Student: How does this starting antibody Fv sit on its target, a DUF4031 domain-containing protein from Actinomycetes?

Target: MTVYVDPPQWPGHGRMWSHLVSDVSYDELHAFAAGIGAPARAFDRDHYDLPSERYGDAVAAGAVEVSSKELVRRLTEAGLRRPKNPRNDSRKNSRGGVDPGGSRSTQG

Starting design: VH: QVQLVQSGAEVKKPGASVKVSCKASGYTFTFNLIHWVRQAPGQGLEWMGRIFLNVPLIKYAPRLQDRVTMTRDTSTSTVYMELSSLRSEDTAVYYCARQNPPSLAYWGQGTTVTVSS VL: DVVMTQSPLSLPVTLGQPASISCKSSQSLLRYIGNNFFNWFQQRPGQSPRRLIYWASNRASGVPDRFSGSGSGTDFTLKISRVEAEDVGVYYCMQSLLGLWTFGQGTRLEIK

Predicted starting complex, target first:
């Protein structure tokens, strides 16, 4: 089981955020998130959004700290990345750190 | 107050099984990860595994994985550790410990298991 | 597969004198925000273990300030500035990466 979390460096809604992913399966990710008390609504396509207050819980429960770049790399290599607009997204706004707008790169 | 209360002492014969309970109580619900650790007389601490109270995520120490089973009952906030095919070297105090962020670890009072012929 | 190695394993100390215990990890316990997933525990005779230090250097609530932890990465130290009679017991280091616990062998502290 390998769950990854990036540092809480992403601003939003007056808080700082981390992203939580699995390089094994979404089922693993859902179980881990539930185990640390993260709400199901925090799941967004391929990751959980975690507020900075839960970052310590994730790491203490076994999430491996990685940079946001490394997080995306591992998610992509596992075949679990689900970009917001995978084919036709012409836009620049990346929501969540693990959705880097890869639709442009895949059309390459 | 967070408390972990374990079941009482057990005396078992070799080849039997033992099932120890650990009931979590108190006001904190931010973390549901319970560890089992044992300590043979005069020896150090040996980690046996851990279980999330509310989800089916379990990890066993490799040395014990063939004989240990951890289960949970979320309705009573209780976790169980069962060790099968008991041997005399399994004589130990068995502790549960709750991981509640890395800053806190609450330990149960321990359950003495004696394996004798 | 993290191995935690303590030294010394037996530590006789004169009452009122300092004590120092070393623990080495086979791999780095340091993570990106500067946290080391490293702990010190104390077990007094006949008692359950209690945590003294978390994240390598943070004293747990209720732990006297004569206890201090230091180190990072792979090398960690617990110091007691003035040993008191109540400090007799066994001290364990422990790593907690990935929600797995690995203990050192223990250091038995005794008043000589």
């Amino acid at each position: 089981m390998t769950v990854y979390v990036d540092p809480p460096q992403w601003p939003g809604h007056g808080r700082m955020w981390s992203h939580l992913v699995s390089d094994v399966s979404y089922d693993e990710l859902h179980a881990f998130a539930a185990g640390i008390g993260a709400p199901a609504r925090a799941f967004d396509r391929d990751h959980y959004d975690l507020p900075s207050e839960r970052y310590g819980d994730a790491v203490a429960a076994g999430a491996v700290e990685v940079s946001s770049k490394e997080l995306v790399r591992r998610l992509t290599e596992a075949g679990l990345r689900r970009p917001k607009n995978p084919r036709n997204d012409s836009r620049k706004n990346s929501r969540g750190g693990v959705d880097p707008g890869g639709s442009r790169s895949t059309q390459g | 107050q967070v408390q972990l209360v374990q079941s009482g002492a057990e005396v078992k014969k070799p080849g039997a099984s033992v099932k120890v309970s650990c009931k979590a109580s108190g006001y904190t619900f931010t973390f549901n990860l319970i560890h089992w650790v044992r300590q043979a007389p005069g020896q150090g601490l040996e980690w046996m595994g851990r279980i999330f109270l509310n989800v089916p995520l379990i990890k066993y120490a490799p040395r014990l994985q063939d004989r240990v089973t951890m289960t949970r009952d979320t309705s009573t906030s209780t976790v169980y550790m069962e060790l099968s095919s008991l041997r005399s070297e399994d004589t130990a105090v068995y502790y549960c410990a709750r991981q509640n962020p890395p800053s806190l670890a609450y330990w149960g009072q321990g359950t003495t298991v004696t394996v004798s012929s | 597969d993290v191995v935690m190695t303590q030294s010394p394993l037996s530590l006789p100390v004169t009452l009122g004198q300092p004590a120092s215990i070393s623990c080495k990890s086979s791999q780095s316990l340091l993570r990106y925000i500067g946290n080391n997933f490293f702990n010190w525990f104390q077990q007094r005779p006949g008692q359950s273990p209690r945590r003294l230090i978390y994240w390598a250097s943070n004293r747990a609530s209720g732990v006297p300030d004569r206890f201090s932890g230091s180190g990072s990465g792979t090398d960690f130290t617990l110091k007691i500035s003035r040993v008191e009679a109540e400090d007799v017991g066994v001290y364990y280091c422990m790593q907690s990466l990935l929600g797995l616990w690995t203990f050192g062998q223990g250091t038995r502290l005794e008043i000589k």

Tutor: The structures are computed, and every change in binding is a prediction rather than a measurement. Numbering runs sequentially along each chain.

The heavy chain meets mostly helical surface. In CDR-H1, Phe31 rests on target Ile36 and Asp57, and Leu33 on target Ala61. In CDR-H2, Phe52 covers target Gly35 and Ile36, Asn54 hydrogen-bonds to the backbone of target Ala34, and Leu57 touches target Met1, Ala31 and Phe32. In the light chain's CDR-L1, Arg31 lies against target Glu65, Tyr32 against target Pro7, Glu65 and Val66, and Phe37 against target Val59. This is our first parent, the running best against which each mutant is judged.

Student: What happens with heavy-chain L57W and light-chain Y32W?

Tutor: The pair is predicted to destabilize the complex. Bulky tryptophans replace the leucine on target Ala31 and the tyrosine on target Pro7. Crowding is plausible, but the mutant cannot be placed reliably, and neither substitution can be singled out.

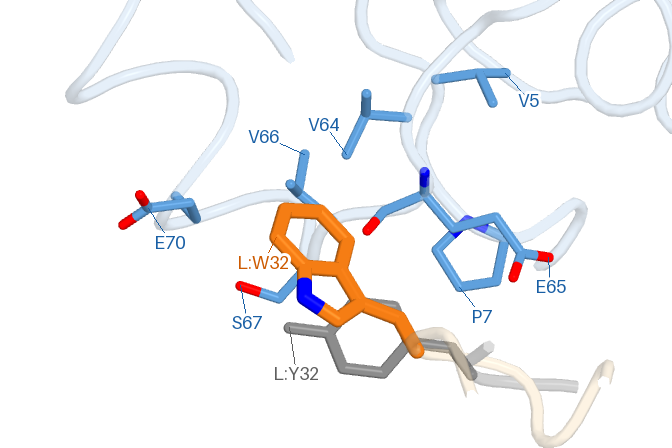
Light-chain Y32W overlaid on the parent's pose near target Pro7, Glu65 and Val66, with the old side chain gray, the new one orange and target residues blue. Throughout, dashed lines are the polar contacts of just the one model drawn; some don't hold up in repeat predictions, and the text doesn't count them.

Student: And heavy-chain F52H with Q99L?

Tutor: This mutant is expected to be a weaker binder. A smaller, more polar ring replaces the one covering target Gly35 and Ile36, while CDR-H3 loses a glutamine that grazes target Ala60. Its position on the target is uncertain, so the new contacts are unknown.

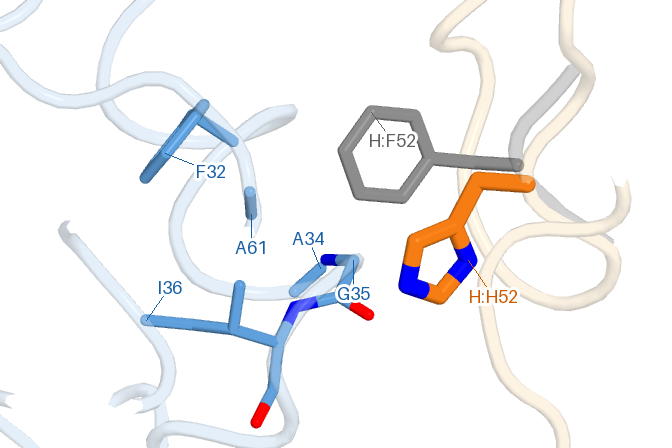
Heavy-chain F52H overlaid on the parent's pose, near target Gly35, Ile36 and Ala61.

Student: What about heavy-chain L57D alone?

Tutor: It is predicted to destabilize the complex. No dependable structure emerges, but a charged aspartate probably suits the nonpolar target patch of Met1, Ala31 and Phe32 less well than leucine does.

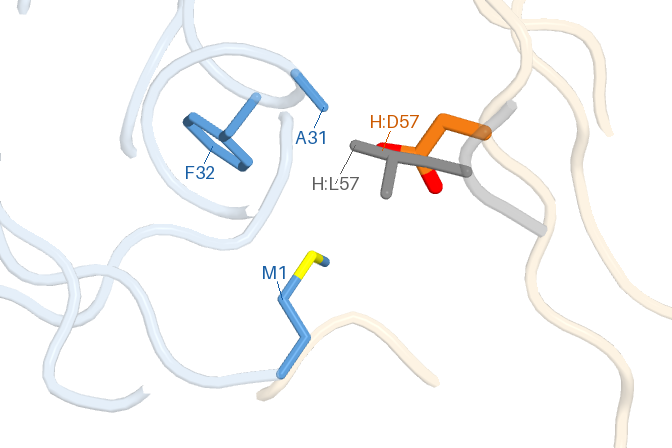
Heavy-chain L57D overlaid on the parent's pose, beside target Met1, Ala31 and Phe32.

Student: How do light-chain F37Y and F38L fare?

Tutor: Together they are predicted to stabilize the complex, and both enter the parent. Tyr37 rests on target Val59 as phenylalanine does, and its CDR-L1 neighbour at position 38 makes no lasting target contact before or after. Heavy-chain Leu57 loses touch with target Met1. These contacts do not explain the gain.

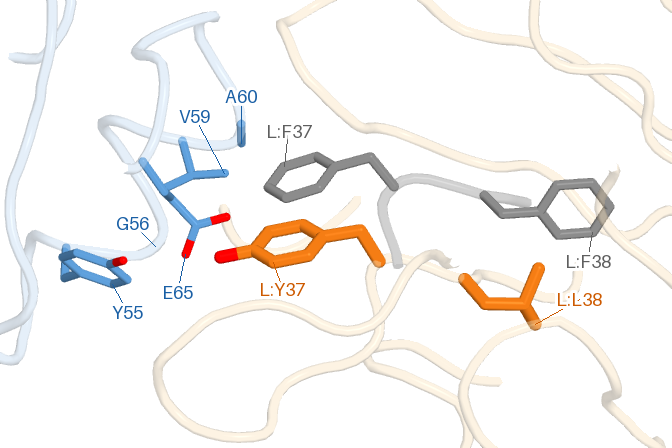
Light-chain F37Y and F38L, with target Tyr55, Val59 and Glu65.

Student: What does heavy-chain Q99L do by itself on this parent?

Tutor: It gives what is expected to be a much stronger binder, and it is carried forward. Glutamine only brushes target Ala60, and leucine has no persistent target contact. Elsewhere, though, heavy-chain Asn32 gains a backbone-to-backbone hydrogen bond with target Gly35, light-chain Tyr37 meets target Glu65, and light-chain Trp55 meets target Gly56. Leucine may act indirectly, settling the surrounding loops. This casts suspicion on F52H in the earlier pairing, although the parent differs.

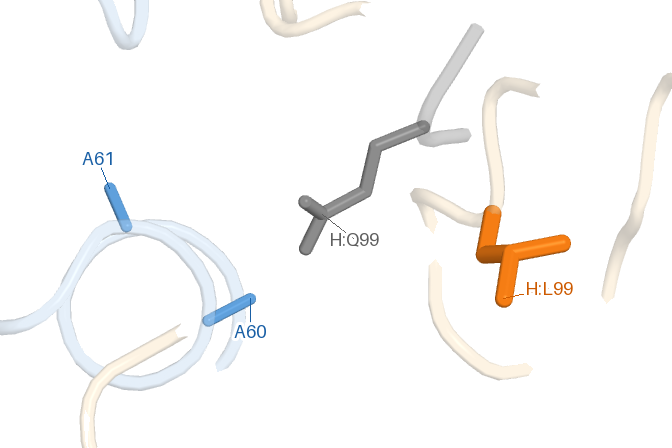
Heavy-chain Q99L, with target Ala60 and Ala61.

Student: Suppose we combine heavy-chain F52V and light-chain L98N?

Tutor: A much weaker binder is expected. Valine removes the ring now lying on target Gly35 and Ala61, and polar asparagine replaces a CDR-L3 leucine that skims the target around Val59 and Val64. Either could cost nonpolar contact, but the modelled arrangement is too uncertain to tell.

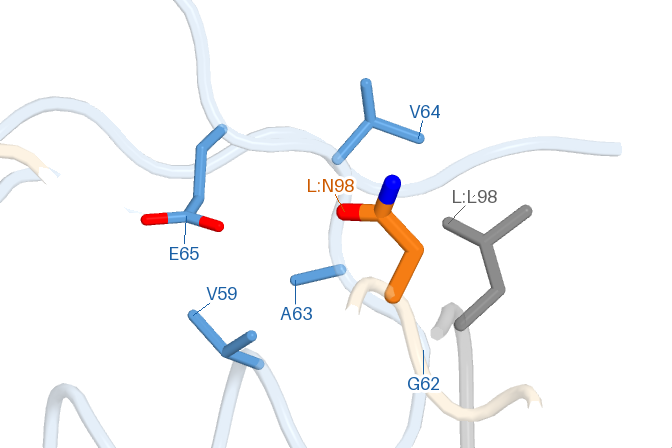
Light-chain L98N, with target Val59, Gly62, Ala63 and Val64.

Student: And heavy-chain F31I with light-chain R31N?

Tutor: These are predicted to destabilize the complex. Heavy-chain Phe31 spans target Ile36, Asp57, Ala60 and Ala61, whereas isoleucine holds none of them. Light-chain Asn31 stays against target Glu65 and adds a hydrogen bond, yet the contacts gained with Q99L disappear. The missing ring seems the likelier cause, though it is not tested alone.

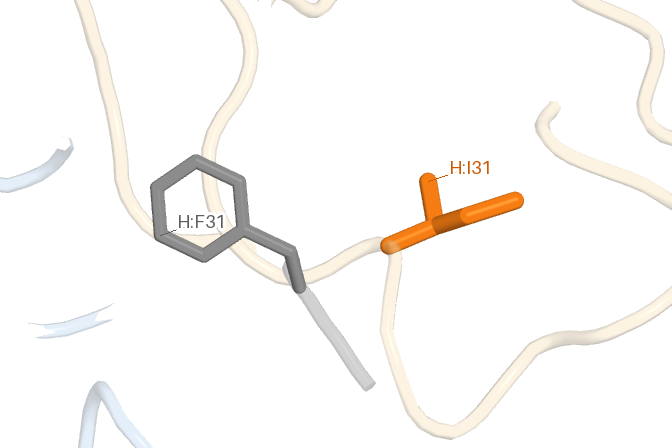
Heavy-chain F31I, with the parent overlaid on the mutant's pose and no target residue near enough to draw.

Student: What about heavy-chain F31T and F52Y?

Tutor: They are predicted to destabilize the complex greatly. Small, polar threonine replaces the ring on target Ile36, and tyrosine adds a hydroxyl to the ring on target Gly35 and Ala61. Lost packing or an awkwardly buried hydroxyl could be responsible, but there is no trustworthy pose to check.

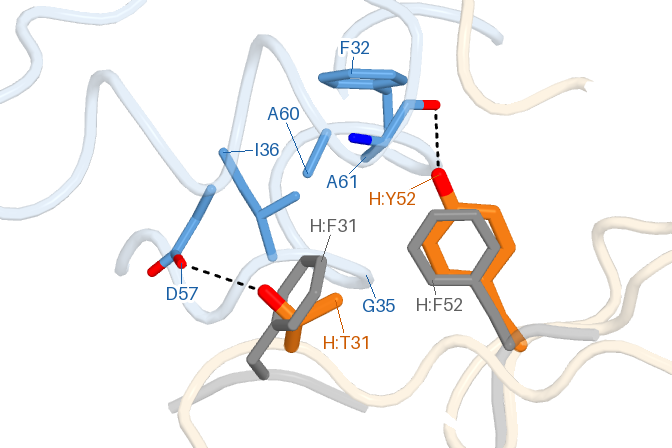
Heavy-chain F31T and F52Y, with target Gly35, Ile36, Asp57 and Ala61.

Student: And heavy-chain F31T with F52H instead?

Tutor: This too is expected to be a far weaker binder. Thr31 only grazes target Gly35 and Ile36, while His52 keeps target Gly35 but loses Ala61. The backbone bond from heavy-chain Asn32 and the contact from light-chain Trp55 also go. The smaller, more polar pair appears unable to cover this surface as the phenylalanines do.

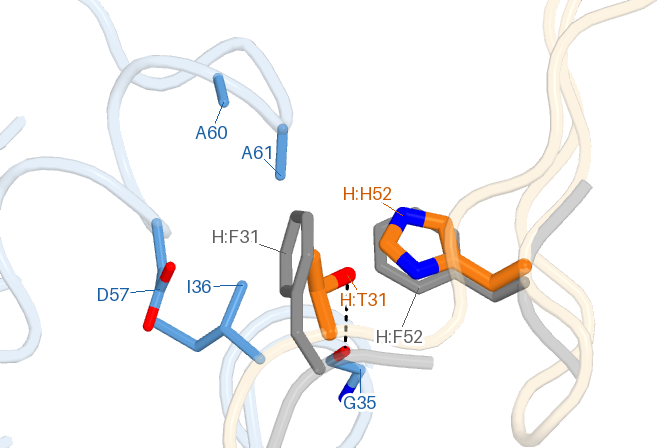
Heavy-chain F31T and F52H, with target Gly35, Ile36, Asp57 and Ala61.

Student: What comes of light-chain Y32L and Y37H?

Tutor: They are predicted to stabilize the complex, so this mutant becomes the parent. Leu32 keeps tyrosine's contacts with target Pro7, Val66 and Ser67 but releases Glu65. His37 no longer leans on that glutamate, yet retains the hydrogen bond to it and the contact with target Val59. Light-chain Asn35 gains its own hydrogen bond to Glu65. Perhaps the smaller side chains let polar partners gather around the carboxylate, but their contributions cannot be separated.

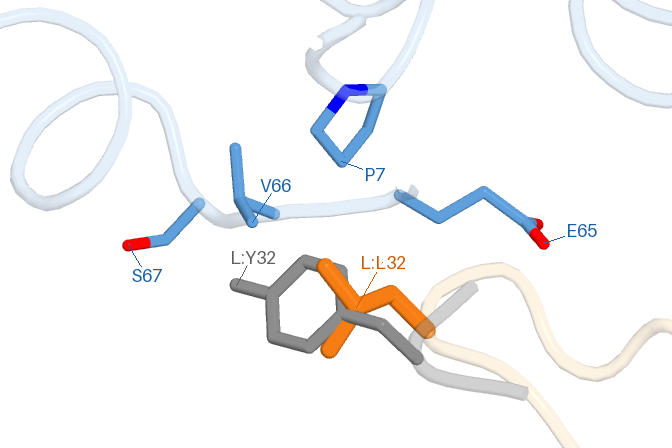
Light-chain Y32L, with target Pro7, Glu65, Val66 and Ser67.

Student: How about heavy-chain F52K with light-chain H37F?

Tutor: The prediction is a sharply destabilized complex, with no well-defined placement. Lysine would bring a charge to the ring's site on target Gly35 and Ala61, and phenylalanine cannot supply histidine's hydrogen bond to target Glu65. Both may hurt.

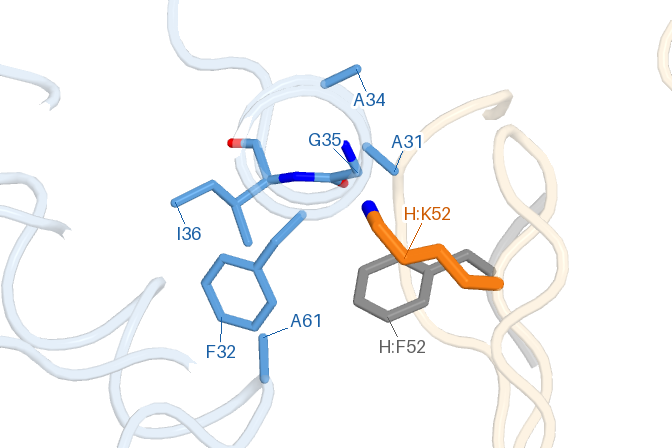
Heavy-chain F52K overlaid on the parent's pose, near target Gly35, Ile36 and Ala61.

Student: And heavy-chain R50V with P101H?

Tutor: That mutant is expected to be a much weaker binder. In CDR-H2, valine loses arginine's hydrogen bond to the backbone of target Ala61. In CDR-H3, histidine settles on target Gly56, whereas proline just brushes target Asp57. Heavy-chain Leu57 also leaves target Ala31. Proline restricts the backbone, so replacing it might disturb the loop despite the new contact.

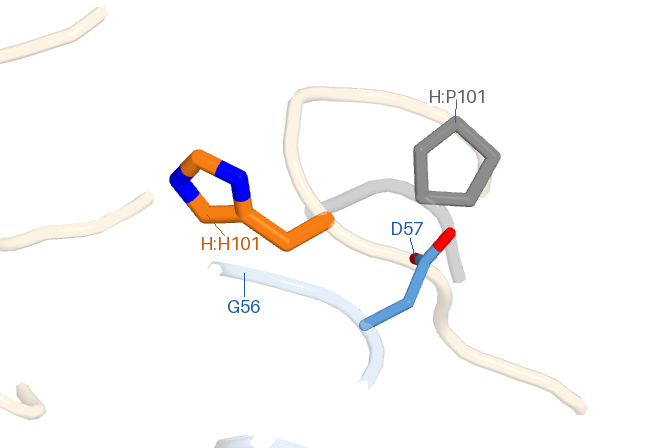
Heavy-chain P101H, with target Gly56 and Asp57.

Student: What do heavy-chain T30S and R50N do?

Tutor: Predicted binding is essentially unchanged, and the parent stays. In CDR-H1, Ser30 keeps the backbone bond with target Gly37 but loses the one to target Arg54. Asn50 gives up the bond to target Ala61. That bond therefore looks dispensable, and its loss alone probably does not explain the previous mutant.

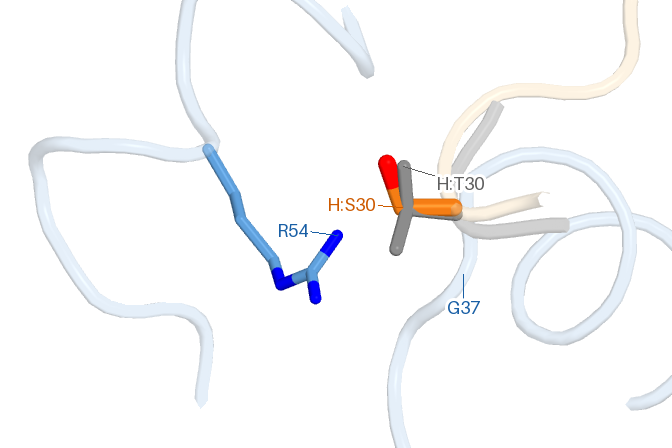
Heavy-chain T30S, with target Gly37 and Arg54.

Student: What about light-chain H37N alone?

Tutor: It is predicted to destabilize the complex severely. Asparagine holds neither target Val59 nor Glu65, and light-chain Asn35 loses its hydrogen bond too. A new salt bridge from light-chain Arg31 to target Glu65 does not compensate. Since phenylalanine, tyrosine and histidine can all touch Val59, a ring's reach seems important here.

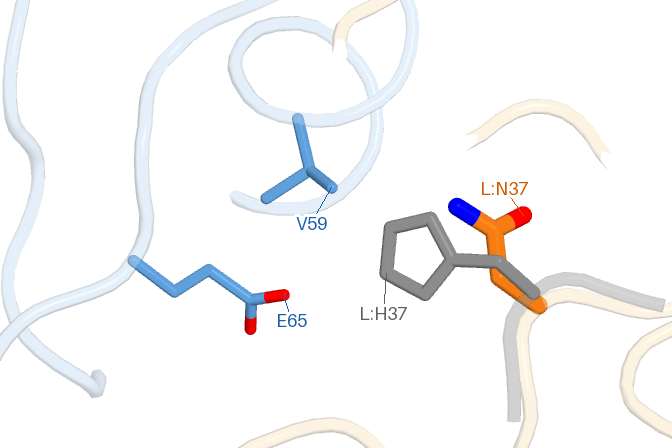
Light-chain H37N, with target Val59 and Glu65.

Student: And heavy-chain L57F with light-chain L98T?

Tutor: The expectation is a far weaker binder. A larger ring replaces the leucine on target Met1 and Ala31, and a shorter, polar residue replaces the leucine on target Val64. Both may fit poorly, but without a reliable structure the cause stays open.

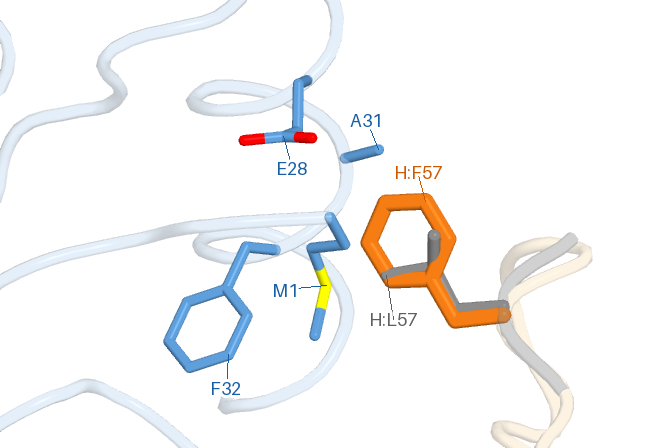
Heavy-chain L57F overlaid on the parent's pose, near target Met1, Ala31 and Phe32.

Student: Which design ranks highest overall?

Tutor: The one carrying heavy-chain Q99L and light-chain Y32L, F37H and F38L relative to the start. It is expected to be a much stronger binder than the starting design, and its interface is modelled with confidence.

Final design: VH: QVQLVQSGAEVKKPGASVKVSCKASGYTFTFNLIHWVRQAPGQGLEWMGRIFLNVPLIKYAPRLQDRVTMTRDTSTSTVYMELSSLRSEDTAVYYCARLNPPSLAYWGQGTTVTVSS VL: DVVMTQSPLSLPVTLGQPASISCKSSQSLLRLIGNNHLNWFQQRPGQSPRRLIYWASNRASGVPDRFSGSGSGTDFTLKISRVEAEDVGVYYCMQSLLGLWTFGQGTRLEIK

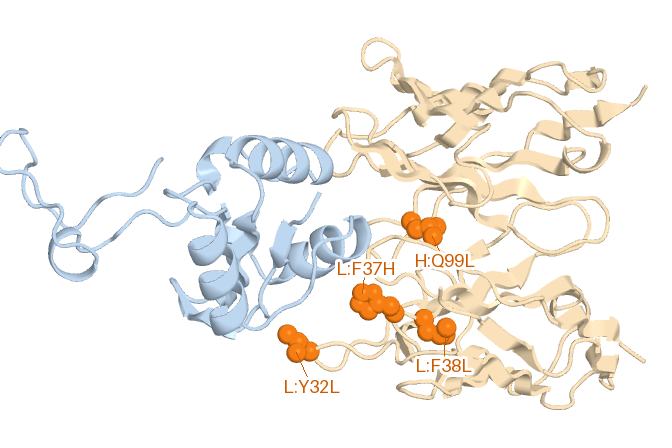
The whole final complex, with the target pale blue, the binder pale orange and side chains that differ from the start as orange spheres.

Student: So what does this target want from a binder?

Tutor: The predictions favor nonpolar cover over its helices: heavy-chain Phe31 on target Ile36 and Asp57, heavy-chain Phe52 on target Gly35 and Ala61, and heavy-chain Leu57 on target Met1 and Ala31. Backbone hydrogen bonds from heavy-chain Thr30 and Asn32 accompany this packing. On the light chain, they favor a hydrogen-bonding ring at position 37, reaching target Val59 and Glu65, alongside Asn35 and leucines at 32 and 98. Leucine at heavy-chain 99 is strongly favored over glutamine, apparently through an indirect effect.

They argue against aspartate at heavy-chain 57 and asparagine at light-chain 37. Replacing either of those heavy-chain phenylalanines, enlarging heavy-chain Leu57 or making light-chain 98 polar also looks unfavorable, though that evidence comes only from paired substitutions.